Mutational analysis of a minibinder against a gammaproteobacterial integrase

The target is an integrase from Gammaproteobacteria, possibly a single domain of it.

Target sequence: MEQWVRERVDTYLRHGGKTSRRAMVKRLIAILLDIRQYEPGVRQPPQIGRAHIHRYWARQSQLADRTRQDHWYALCLLWALLERPGEPPKPPLV

Starting binder sequence: SLSQEEIIEKLRRVFERLKERFPELEYDLDNGYDIAFAMVLSSLNLDRVLSMIAGIIYIGKGLPDKNDEVYQIVKRIFEEVFNE

All structures and effects described here are computed, and none has been measured experimentally.

The first variant, I35Y, alters a residue in the binder's second helix that rests against the target's M24, Y73 and C76. Once it is introduced, the predicted interaction weakens sharply. No reliable bound arrangement emerges, so the new contacts are unknown, but tyrosine is probably too large or polar for this site. The starting design remains the template.

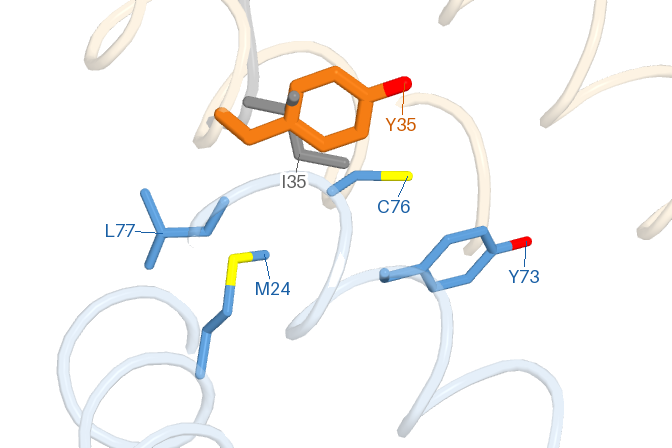
I35Y beside target M24, Y73, C76 and L77, with the old side chain gray, the new one orange and target residues blue. In every panel, a dashed line is a polar contact in that particular model; only those that persist from model to model count as bonds in the text.

I59F lies in the third helix, where isoleucine contacts target Q69, W72 and K90. Benchmarked against the template, the variant ranks higher for predicted binding. Phenylalanine keeps all three partners and adds P91, suggesting that longer hydrophobic reach is useful here. I59F enters the template.

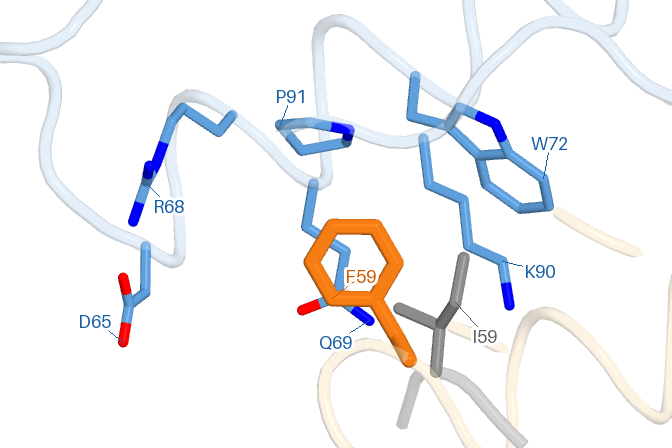
I59F with target Q69, W72, K90 and P91.

F37Y adds a hydroxyl to a second-helix ring that lies against target Y12, H15 and R21. The modelled interface binds about as well as before. Tyrosine retains these contacts and hydrogen bonds to H15, while binder F59 loses target K90. The new bond may merely repay the cost of taking the hydroxyl out of water. F37 is kept.

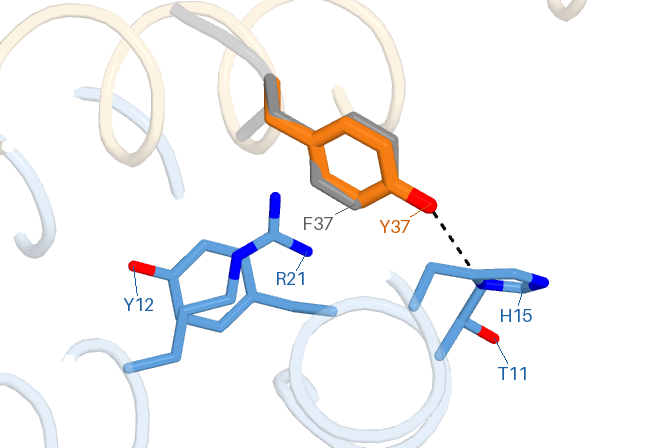
F37Y with target Y12, H15 and R21.

D28S replaces a second-helix aspartate that forms a salt bridge with target R66 and both touches and hydrogen bonds to Y73. Were the binder to adopt it, the expected result would be weaker binding. Serine preserves only the hydrogen bond, so the lost charge and packing are the likely causes. D28 stays.

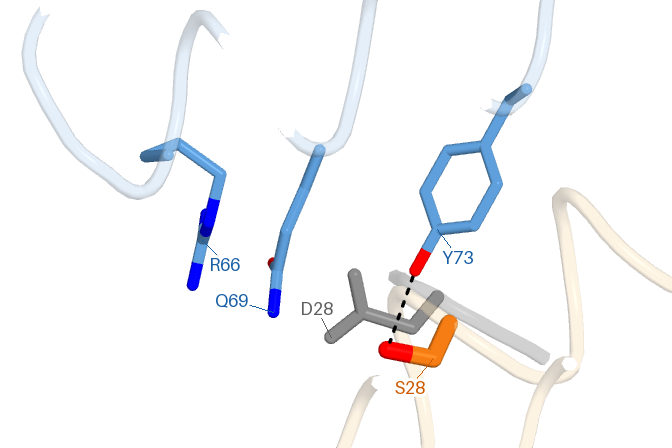
D28S with target R66, Q69 and Y73.

F59L removes the ring contacting target Q69, W72, K90 and P91. In summary, the prediction is an essentially neutral change. Leucine gives up Q69 and K90, holds W72 and P91, and gains L93. Aromaticity thus seems dispensable, and reaching P91 may be what sets both residues apart from isoleucine. The template keeps F59.

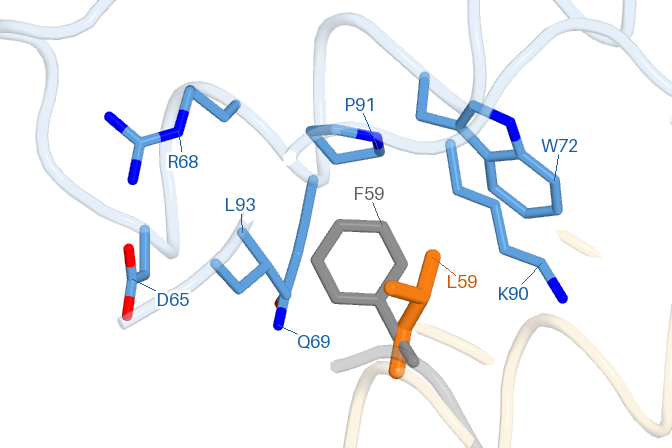
F59L with target W72, K90, P91 and L93.

G55A adds a methyl group in the third helix, where glycine only grazes target W72, E87 and K90. The mutation boosts predicted affinity. Alanine packs against E87, plausibly filling a small gap, and its greater helix propensity may also help. G55A is carried forward.

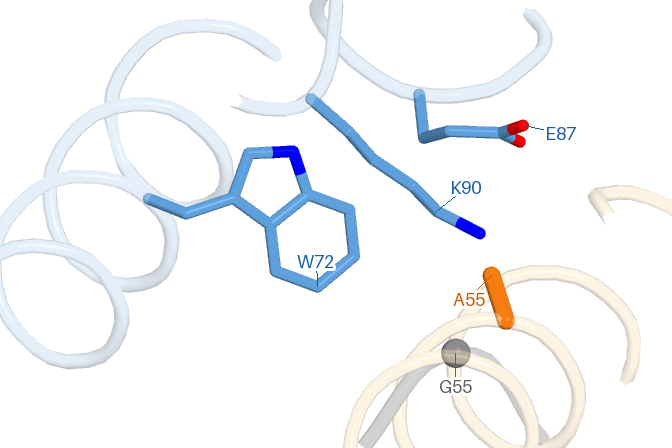
G55A with target W72, E87 and K90.

F37K puts a positive charge in place of the ring that meets target Y12, H15 and R21. With lysine introduced, the modelled interaction weakens. The packing disappears and the new charge sits near R21, making repulsion a likely contributor. The mutation is discarded.

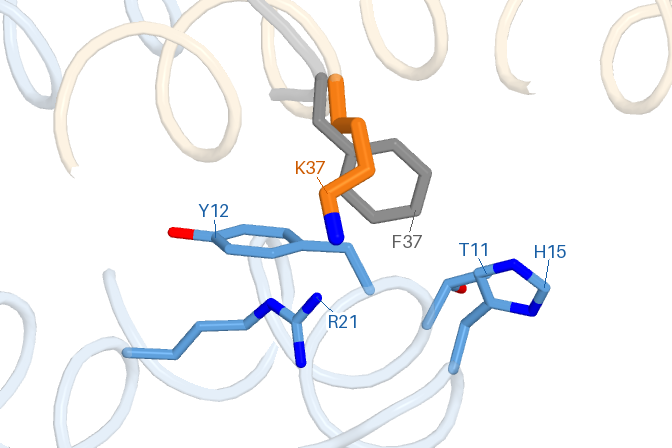
F37K with target Y12, H15 and R21.

D34S concerns a second-helix aspartate that contacts target Y12 and R21, hydrogen bonds to S20 and forms a salt bridge with R21. Compared with the template, the variant ranks about equally for predicted binding. Serine touches only Y12, so the polar network apparently contributes little overall, perhaps because water competes well for these groups. D34 is retained.

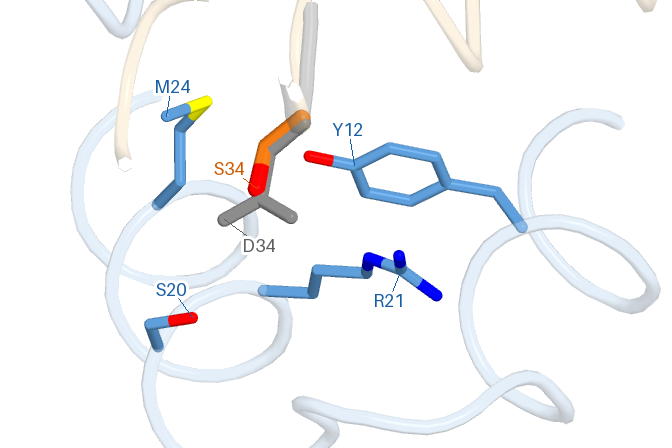
D34S with target Y12, S20 and R21.

N31S shortens a second-helix residue lying against target M24 and Y73. For this variant, the computed interface binds worse. Serine reaches Y73 alone; elsewhere, binder M39 loses target A80 and binder D65 loses its salt bridge to target K90. Asparagine may therefore help seat the binder as a whole, and it stays.

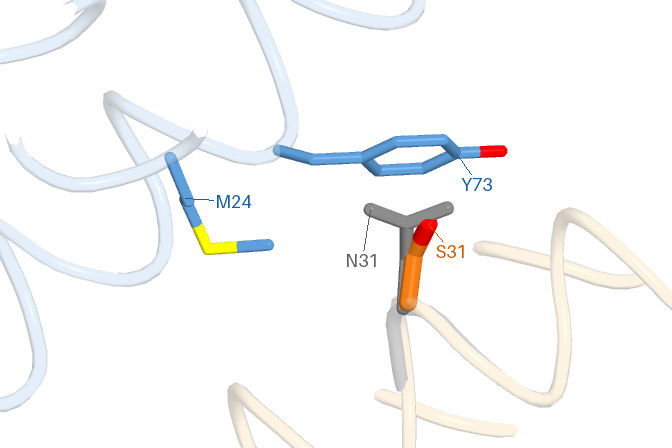
N31S with target M24 and Y73.

F37V/D65S changes two binder sites: F37 contacts target Y12, H15 and R21, while D65, in a loop, pairs with target K90 but lies near the like-charged E87. Were the binder to take on both, binding would be expected to improve. Valine touches only R21, serine barely reaches E87 and K90, and binder I56 loses target Y73. Relief of repulsion could outweigh the lost contacts, but neither mutation is tested alone, so neither can be credited. Both join the template.

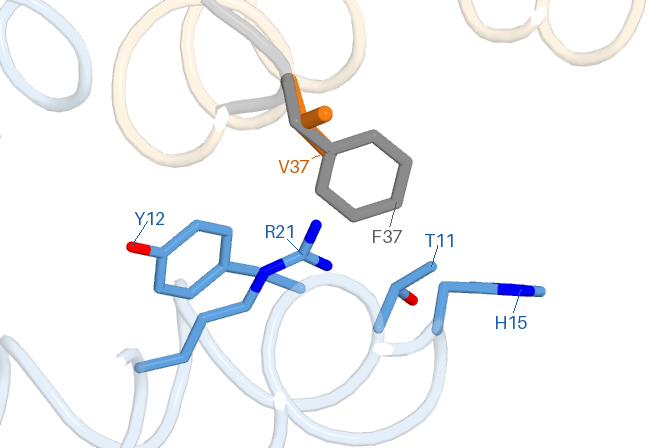
F37V with target Y12, H15 and R21.

L44M affects a binder loop residue that has no persistent contact with the target. The computed verdict is an improvement. Methionine makes no persistent contact either, and binder R48 loses a hydrogen bond to the backbone of target R84, so the contacts do not explain the gain. L44M is carried forward.

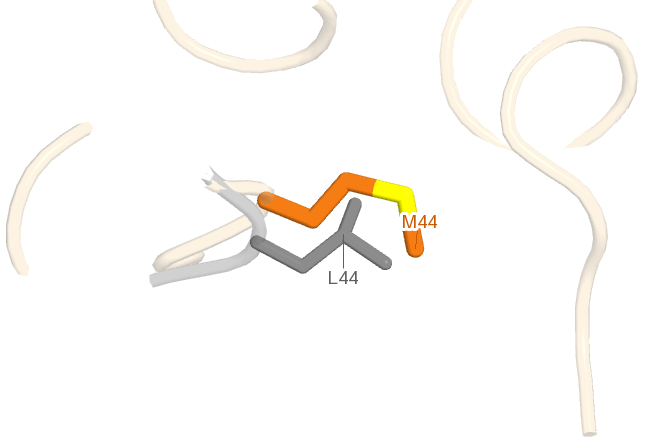
L44M, with no target residue near enough to be drawn.

L41S/A55I alters L41, which lies in the second helix against target T11, Y12 and H15, and A55, which meets target E87. The pair severely compromises predicted affinity. Serine retains only Y12, while isoleucine touches W72 as well as E87. Binder I56 loses target W72, although R48 regains its bond to target R84. Lost hydrophobic cover at 41, crowding at 55, or both could be responsible. Neither mutation is kept.

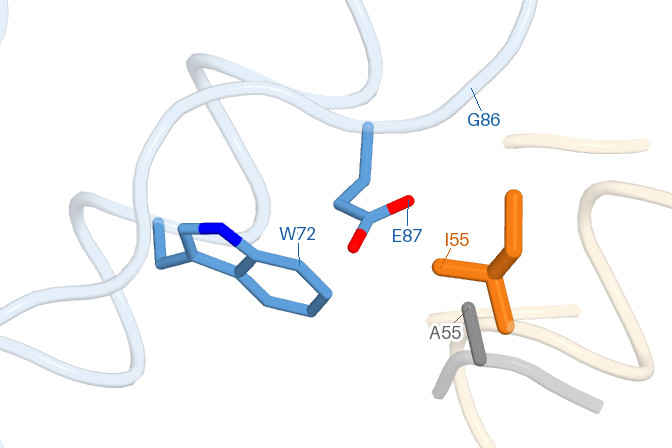
A55I with target W72, G86 and E87.

Y27H replaces a second-helix tyrosine that rests on target R66 and hydrogen bonds to D70. Once histidine is in place, the predicted interaction weakens. Both contacts survive, while binder D28 loses a hydrogen bond to target Q69 and binder I56 regains target Y73. The smaller ring may cover R66 less well, though the contacts offer no clear explanation. Y27 remains.

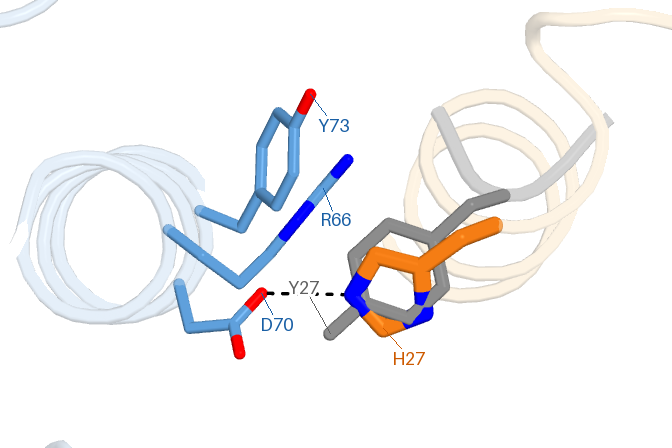
Y27H with target R66, D70 and Y73.

L63F enlarges a binder loop residue that just brushes target K90. Set against the template, the variant ranks lower for predicted binding. Phenylalanine finds no lasting partner. Binder D28 and F59 lose target Q69 and Y73, respectively, while binder R48 and I56 gain target R84 and Y73. The ring may shift the binder's seating indirectly, and L63 is retained.

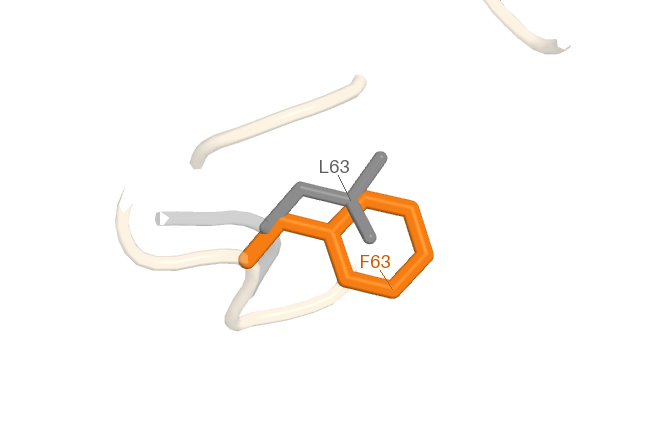
L63F, with no target residue close enough to be shown.

F15V shrinks a residue in the binder's first helix that makes no stable target contact. The modelled interface binds much as before. Valine likewise has no partner, which probably accounts for the tolerance. Binder D28 trades its bond to target Q69 for a salt bridge with R66, which the template has by now lost, and binder I56 touches target Y73. F15 stays.

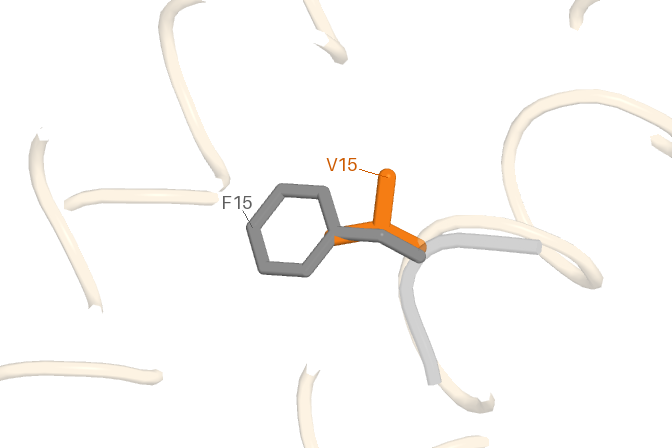
F15V, with no target residue within drawing range.

S42Q lengthens a second-helix serine that hydrogen bonds to the backbone of target A80. Were the binder to carry it, little change in binding would be expected. Glutamine instead contacts L81 and E83 and hydrogen bonds to the latter, while binder R48 gains target P85. One polar contact seems to substitute for another, and S42 is kept.

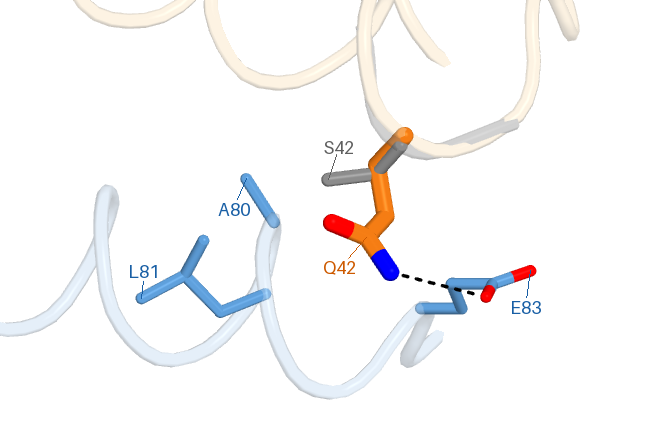
S42Q with target A80, L81 and E83.

L41F places a ring where leucine covers target T11, Y12 and H15. The predicted outcome is a roughly neutral change. Phenylalanine meets the same residues, and binder I8 and R48 pick up target H15 and P85, respectively. Leucine apparently covers this patch adequately already, and the template is unchanged.

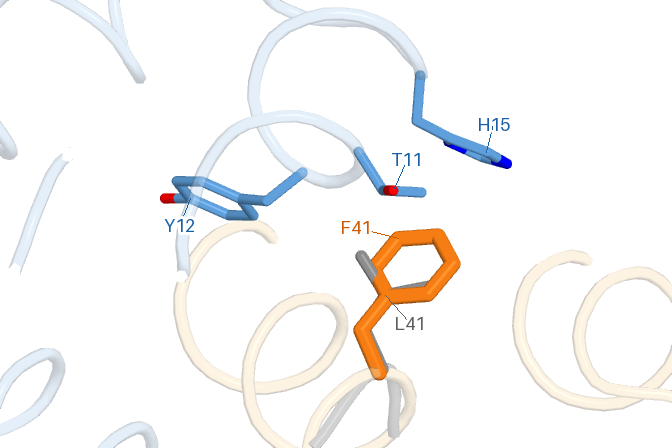
L41F with target T11, Y12 and H15.

The best design overall carries F37V/L44M/G55A/I59F/D65S. Its interface is modelled with confidence, and it is predicted to bind far better than the starting design.

Final binder sequence: SLSQEEIIEKLRRVFERLKERFPELEYDLDNGYDIAVAMVLSSMNLDRVLSMIAAIIYFGKGLPSKNDEVYQIVKRIFEEVFNE

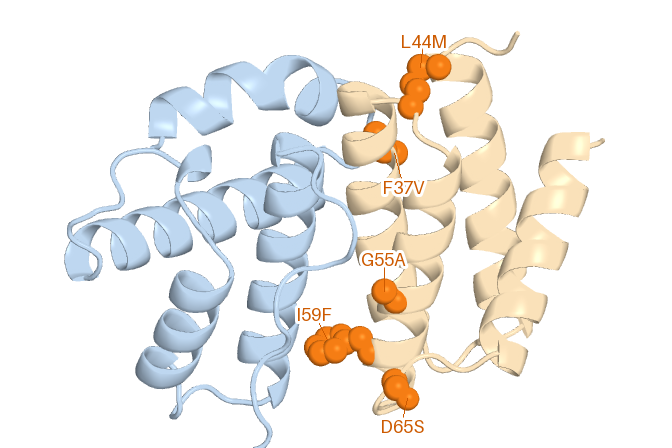
The final complex, with the target pale blue, the binder pale orange and side chains that differ from the start as orange spheres.

For this target, the predictions favor a binder whose second helix fits closely around target M24 and Y73, with a medium-sized hydrophobic residue at 35 and asparagine rather than serine at 31. They also favor tyrosine at 27 and aspartate at 28, facing target R66, Q69, D70 and Y73. Leucine or phenylalanine at 41 suits the target's T11, Y12 and H15. On the third helix, alanine is preferred to glycine at 55, and phenylalanine or leucine at 59 serves to reach target W72 and P91. Binder positions 34 and 42 tolerate the polar alternatives tried, and 37 accepts either aromatic residue. Valine at 37 and serine at 65 are supported only as a pair, and the preference for methionine at 44 is unexplained.

The predictions argue against tyrosine at binder position 35, a positive charge at 37 beside target R21, phenylalanine at 63, and serine at 41 combined with isoleucine at 55. Overall, they reward closely fitted side chains more than additional hydrogen bonds.